# A nanobody against bacterial aldolase

The target, a bacterial aldolase: MTGFKGSYSGKTLANRGKGEERRFEMEQEIRFKAESRRSRMLGRWLAGKFKMSADEAEAYEMQVLHADLHRPGAEDVIDKVMHDIKARHAKITEKEVRKELEHLYAVAYEQITNENKKKKA

The starting nanobody, numbered sequentially: QVQLQESGGGLVQAGDSLRLSCTTSGSGIIVLANGWFRQAPGEEREFGASIRAGRNTRYADSVKGRFTISRDNAKNTVYLQMNSLKAEDTAVYYCAAKVAIPGSLGEDDAYWGQGTQVTVSS

The predicted pose of the binder on its target:
Amino acid sequence: MTGFKGSYSGKTLANRGKGEERRFEMEQEIRFKAESRRSRMLGRWLAGKFKMSADEAEAYEMQVLHADLHRPGAEDVIDKVMHDIKARHAKITEKEVRKELEHLYAVAYEQITNENKKKKA
Amino acid sequence: QVQLQESGGGLVQAGDSLRLSCTTSGSGIIVLANGWFRQAPGEEREFGASIRAGRNTRYADSVKGRFTISRDNAKNTVYLQMNSLKAEDTAVYYCAAKVAIPGSLGEDDAYWGQGTQVTVSS
């Protein structure tokens, strides 16, 4: 499983005996999607705190997501948003950001899992 | 509107190399992941290789060690370097992308290119 559902053909039948690898890859896809959604949701949450217009919030959400793409984990996202928090003189601590990220990951993971169940149904 | 455009296909001899390119265009998008798939006549489309935004790569067993996927995030372009080509590699090659679109939290829908023909003769 490669994260691109649908057109995946049976010509990779040499991998039939790798059912556990496919399950592991699907779980990794869910986690990757949850990390991406979590970062967008963090940007949306901060855009509200920053009192951004709708268009500014949309752009900011994408900037936060872009920061997430450099390295595994959340450190690049945290560095980005803490810089923005400081620049705007907002009273939001790094502890609060880490706590919100943890919360948003759980929310995103549950959303994606539920969406996958609906697609199977 | 998201569009994918493949290039680099052609007719080559067994043992030759080719490099495929695929550029994703769209206003304000972020390409989260890319893949290359291929389809021989009368066959279903099959997985070849994938890459997450400059991170983990994955390959089908049939191409491991011969094909390399890579990506230029600044250009939203994914590449497939195909070495030691065999007649069995003859197919239409499709690129795919998972894309985040501004204003839509919901879906990382997969987008597909039109395909580029690779023909390997002996």

All structures and changes in binding described here are computed predictions, not laboratory measurements.

## Design 1

The binder takes two swaps, N to I at position 34 and I to Q at position 101. N34 grazes target F4, and the I101 backbone hydrogen-bonds to target R40. With both swaps in, predicted affinity falls sharply. No reliable binding arrangement emerges, so neither swap can be singled out.

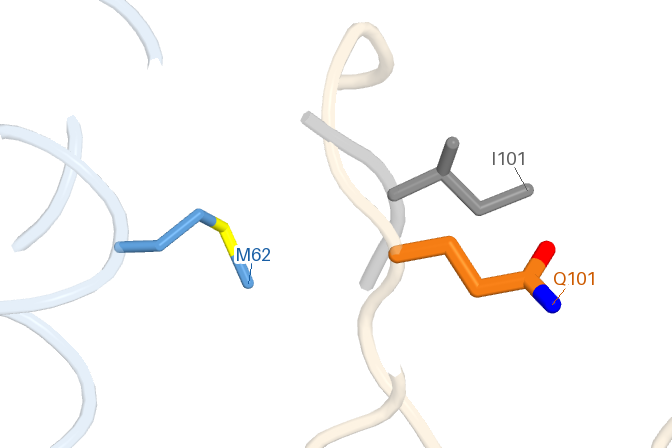
I to Q at position 101 near target M62, with the old side chain gray, the new one orange and target residues blue. In every panel, a dashed line is a polar contact in that particular model; a bond that most other predictions lack is treated as absent in the text.

## Design 2

N to I at position 34 now accompanies S to F at position 50. The original residues lightly touch target F4 and T2, respectively. This form is predicted to perform far worse than the best design so far. Its placement is uncertain; two larger, nonpolar side chains may crowd the binding face.

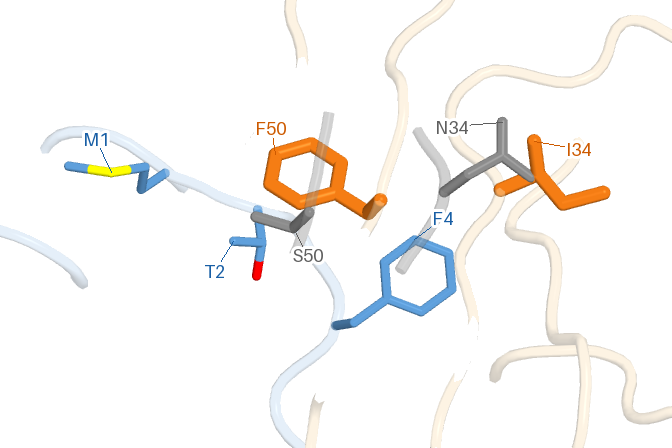
S to F at position 50 and N to I at position 34, near target M1, T2 and F4.

## Design 3

The swaps are K to D at position 98 and L to R at position 105. K98 meets target G3 and F4 and salt-bridges to E29, close to K33; L105 rests against target R40. Binding is likely far looser than in the best design so far. No dependable complex results, and charge repulsion at target E29 or R40 is only a possibility.

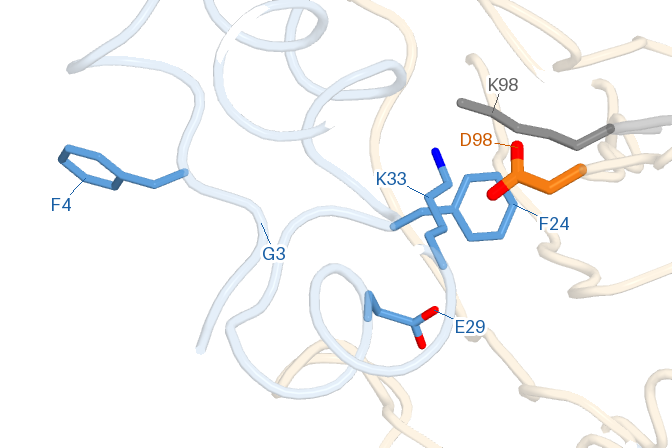
K to D at position 98, among target G3, F4, E29 and K33.

## Design 4

This design combines R to G at position 55 with A to P at position 100. R55 hydrogen-bonds to the backbone of target D68 and R71, while A100 brushes target R40, M62 and L65. Its computed binding is much weaker. The docking is unresolved; glycine removes a hydrogen-bonding side chain, and proline may distort CDR3.

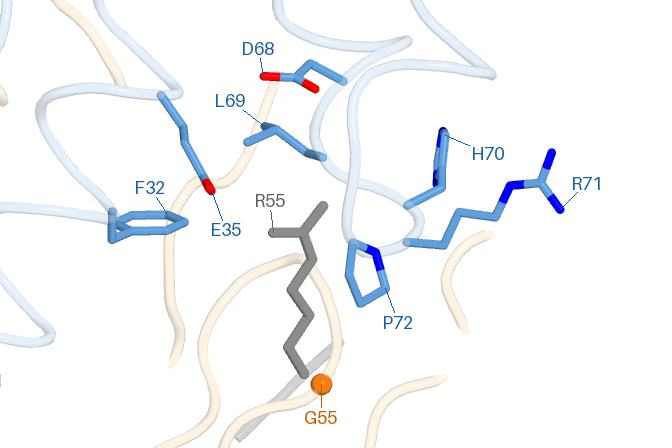
R to G at position 55, beside target D68 through P72.

## Design 5

N to M at position 34 joins R to G at position 55, replacing a light contact with target F4 and hydrogen bonds to target D68 and R71. When both enter the binder, predicted affinity falls. Neither new residue keeps a steady contact, and binder F37 and F47 lose target Y8, which plausibly adds to the cost.

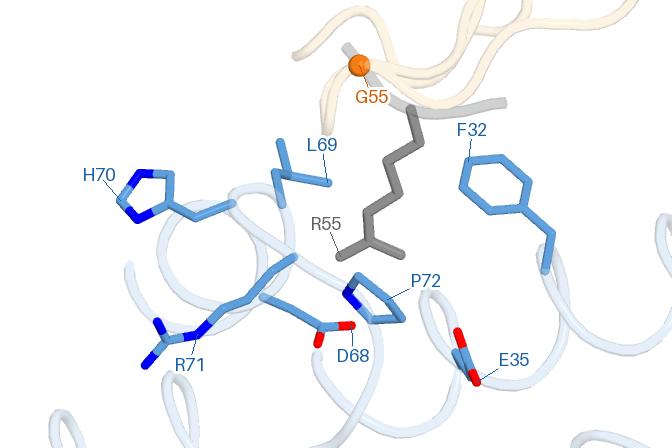
R to G at position 55, with target F32, E35, D68 and R71.

## Design 6

R to Y at position 52 is paired with R to G at position 55. R52 lies against target F32 and hydrogen-bonds to the Q28 backbone; R55 holds target D68 and R71. Against the target, this form is expected to do far worse. It has no trustworthy placement, perhaps because two CDR2 attachments change at once.

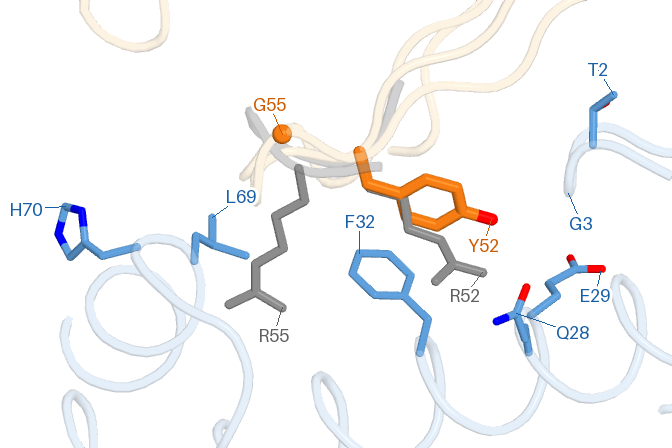
R to Y at position 52 and R to G at position 55, overlaid on the earlier pose near target Q28, F32 and L69.

## Design 7

The swaps are A to M at position 97 and P to R at position 102. A97 skims target F4, and P102 sits against target M62. The likely result is a far looser binder. The complex is poorly defined; a flexible, charged arginine may be a poor substitute for proline's compact nonpolar ring.

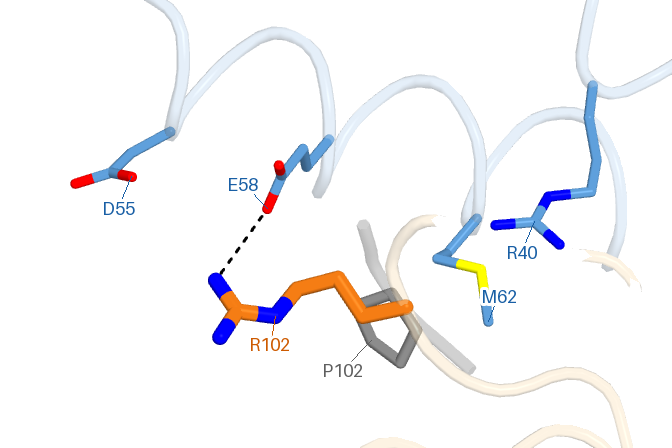
P to R at position 102, near target R40, E58 and M62.

## Design 8

L to A at position 32 comes with N to G at position 34. L32 nestles against target F32 and L65, while N34 just reaches target F4. Modelled binding is much weaker than that of the best design so far. No clear docking remains, possibly because trimming both side chains leaves the interface underfilled.

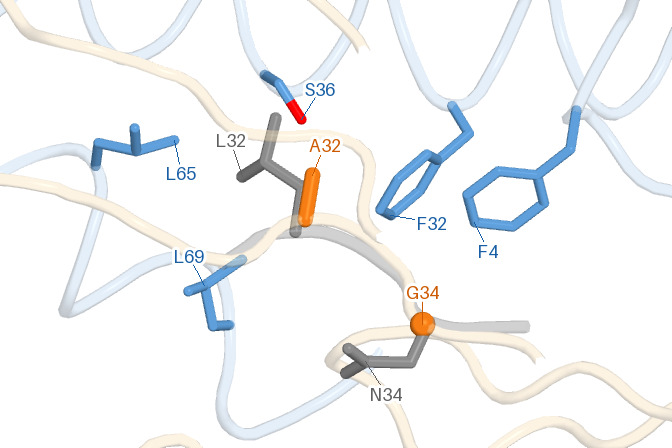
L to A at position 32 and N to G at position 34, overlaid on the earlier pose near target F4, F32 and L65.

## Design 9

Here the binder takes A to E at position 97 and G to S at position 103. A97 has slight contact with target F4, and G103 with target R40 and E58. With these swaps, predicted affinity drops steeply. The binder cannot be placed reliably, and such marginal contacts do not explain the loss.

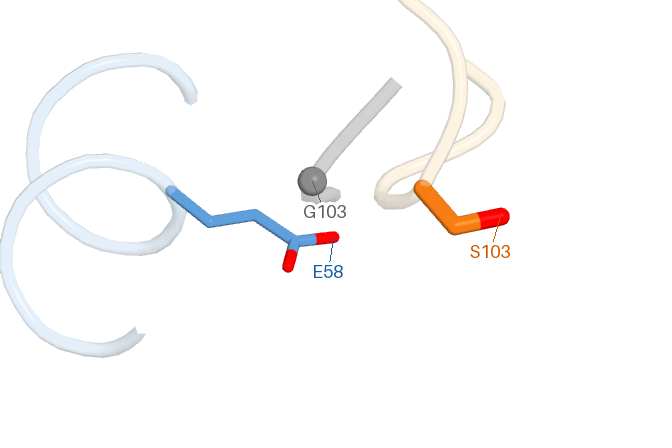
G to S at position 103, beside target E58.

## Design 10

L to F at position 32 and N to W at position 34 replace the leucine on target F32 and L65 and the asparagine bordering target F4. This form is predicted to perform far worse. Its orientation is unresolved, and the aromatic rings may be too bulky for the space.

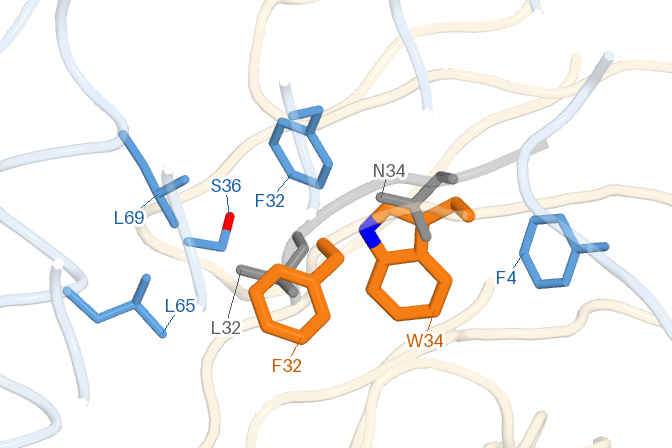
L to F at position 32 and N to W at position 34, near target F4, F32 and L65.

## Design 11

G to A at position 28 accompanies L to G at position 32. G28 grazes target M62, and L32 spans target F32 and L65. Binding is likely far looser. No dependable complex emerges. Losses with alanine, phenylalanine and glycine suggest that leucine's shape suits position 32, though none was tested alone.

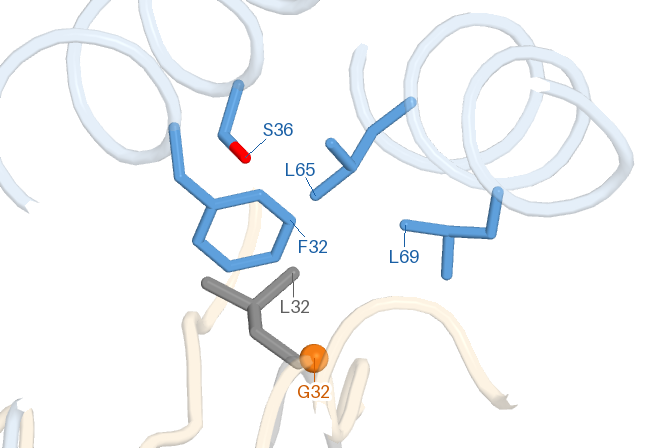
L to G at position 32, overlaid on the earlier pose near target F32, L65 and L69.

## Design 12

The swaps are I to F at position 30 and L to S at position 105. I30 lies along target M62, L65, H66 and L69; L105 covers target R40. This variant's computed binding is much weaker. Its placement is uncertain: the ring may fit the helix poorly, or serine may offer too little nonpolar surface.

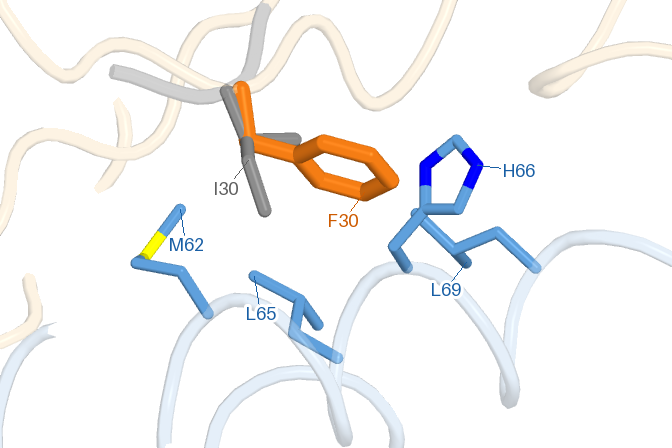
I to F at position 30, against target M62, L65, H66 and L69.

## Design 13

R to T at position 55 joins A to L at position 96. R55 bonds to the backbone of target D68 and R71, and A96 abuts target F4. With both in place, predicted affinity falls. Neither replacement makes steady contact, and the binder shifts. Its L32 gains target L69, A33 trades target F4 for F32, and F47 loses target Y8. The gains apparently fail to offset the losses.

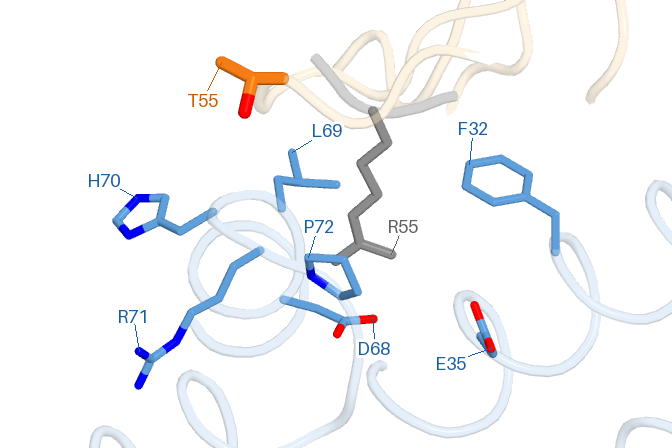
R to T at position 55, beside target D68 through P72.

## Design 14

G to R at position 54 comes with K to E at position 98. G54 has no lasting target contact. K98 touches target G3 and F4 and pairs with E29, near the like-charged K33. This form is predicted to outperform the best design so far, and both swaps carry forward.

R54 lies against target F32 and L69 through P72, salt-bridges to E35 and D68, and hydrogen-bonds to the D68 and R71 backbone. E98 touches target L13 and bonds to its backbone, though it sits near acidic E29. As the binder shifts, its L32, F37 and F47 gain target L69, L13 and R16, respectively, while some packing with target F4 and Y8 disappears. Arginine's reach and positive charge seem well suited to the acidic site it enters, but its contribution is not isolated.

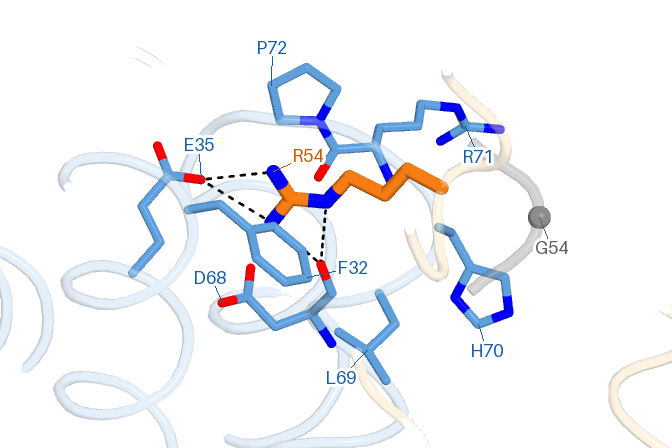
G to R at position 54, among target F32, E35 and D68 through P72.

## Design 15

R to Y at position 52 accompanies A to E at position 110. R52 now salt-bridges to target E29 and rests on F32; A110 brushes target G6, S7 and Y8. Binding is likely tighter than in the best design so far, and both swaps are kept.

Y52 lies against target E29 and F32, hydrogen-bonding to E29 and the T2 backbone. E110 meets target F4 and K5 and bonds to the K5 backbone. The binder shifts again, losing packing with target L13 and R16, while its E107 reaches target E115. Tyrosine may help by combining a broad ring with a polar tip. The same swap appears in design 6, so its companions evidently matter.

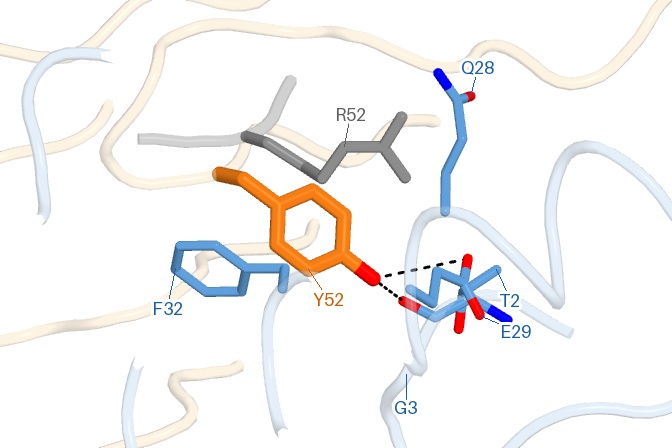
R to Y at position 52, near target T2, E29 and F32.

## Design 16

The swaps are I to V at position 30 and R to S at position 54. I30 touches target M62, L65 and H66; R54 engages target F32, E35 and D68 through P72. Modelled binding is far weaker than that of the best design so far.

V30 loses target H66, and S54 retains only target F32, although binder D108 gains a salt bridge to target R40. Losing the arginine's network is probably the larger cost, but the shorter valine may contribute.

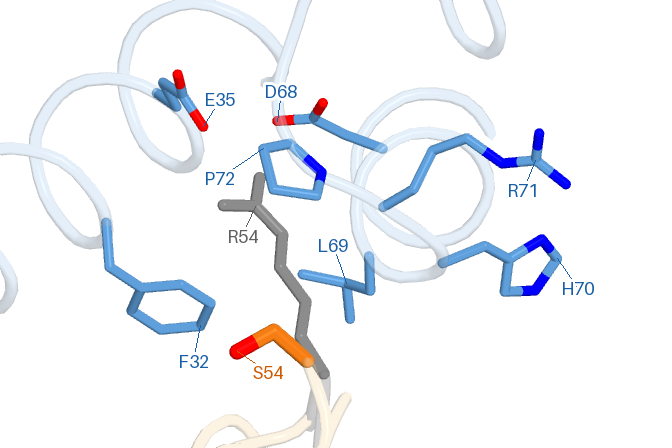
R to S at position 54, among target F32, E35 and D68 through P72.

## Design 17

G to S at position 28 joins I to R at position 101. G28 skims target M62, and the I101 backbone bonds to target R40. With these swaps, predicted affinity rises, and both are kept.

S28 and R101 preserve those contacts. Binder S104 loses its hydrogen bond to target R40, and binder E107 leaves target E115. Relief of repulsion between the glutamates may help, but the contacts do not clearly explain the gain.

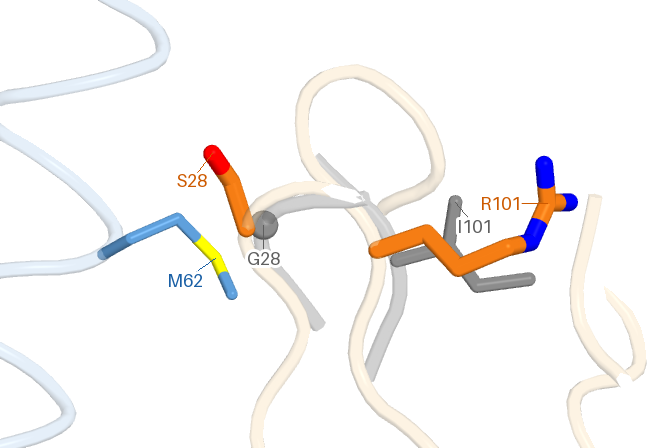
I to R at position 101 and G to S at position 28, near target M62.

## What this target wants from a binder

Design 17 is the best overall, with far stronger predicted binding than the start. It carries S28, Y52, R54, E98, R101 and E110.

Its sequence: QVQLQESGGGLVQAGDSLRLSCTTSGSSIIVLANGWFRQAPGEEREFGASIYARRNTRYADSVKGRFTISRDNAKNTVYLQMNSLKAEDTAVYYCAAEVARPGSLGEDDEYWGQGTQVTVSS

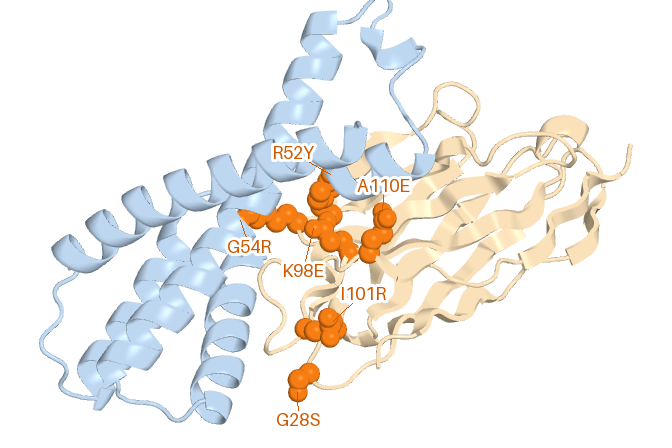
The final complex, with the target pale blue, the binder pale orange and changed side chains as orange spheres.

The predictions favor arginine at binder position 54, pairing with target E35 and D68 and bonding to the neighboring backbone. They also favor a combination that includes tyrosine at 52, against target E29 and F32, and glutamate at 98, which ends up paired with target K33. Binder R58 supplies the countercharge for target E29, while position 101 holds target R40 through its backbone.

Nonpolar side chains complete the modelled interface. Binder I30 and P102 cover the target helix around M62, L32 spans target F32 and L65, and A53 meets target L69. Binder F37 and A96 contact target F4, and L105 lies along target R37 and R40.

The predictions disfavor shortening R54, resizing L32, enlarging I30 or A96, and making P102 or L105 polar. Every design replacing N34, R55 or A97 also fares worse. Because all swaps come in pairs, these preferences are inferences from combinations.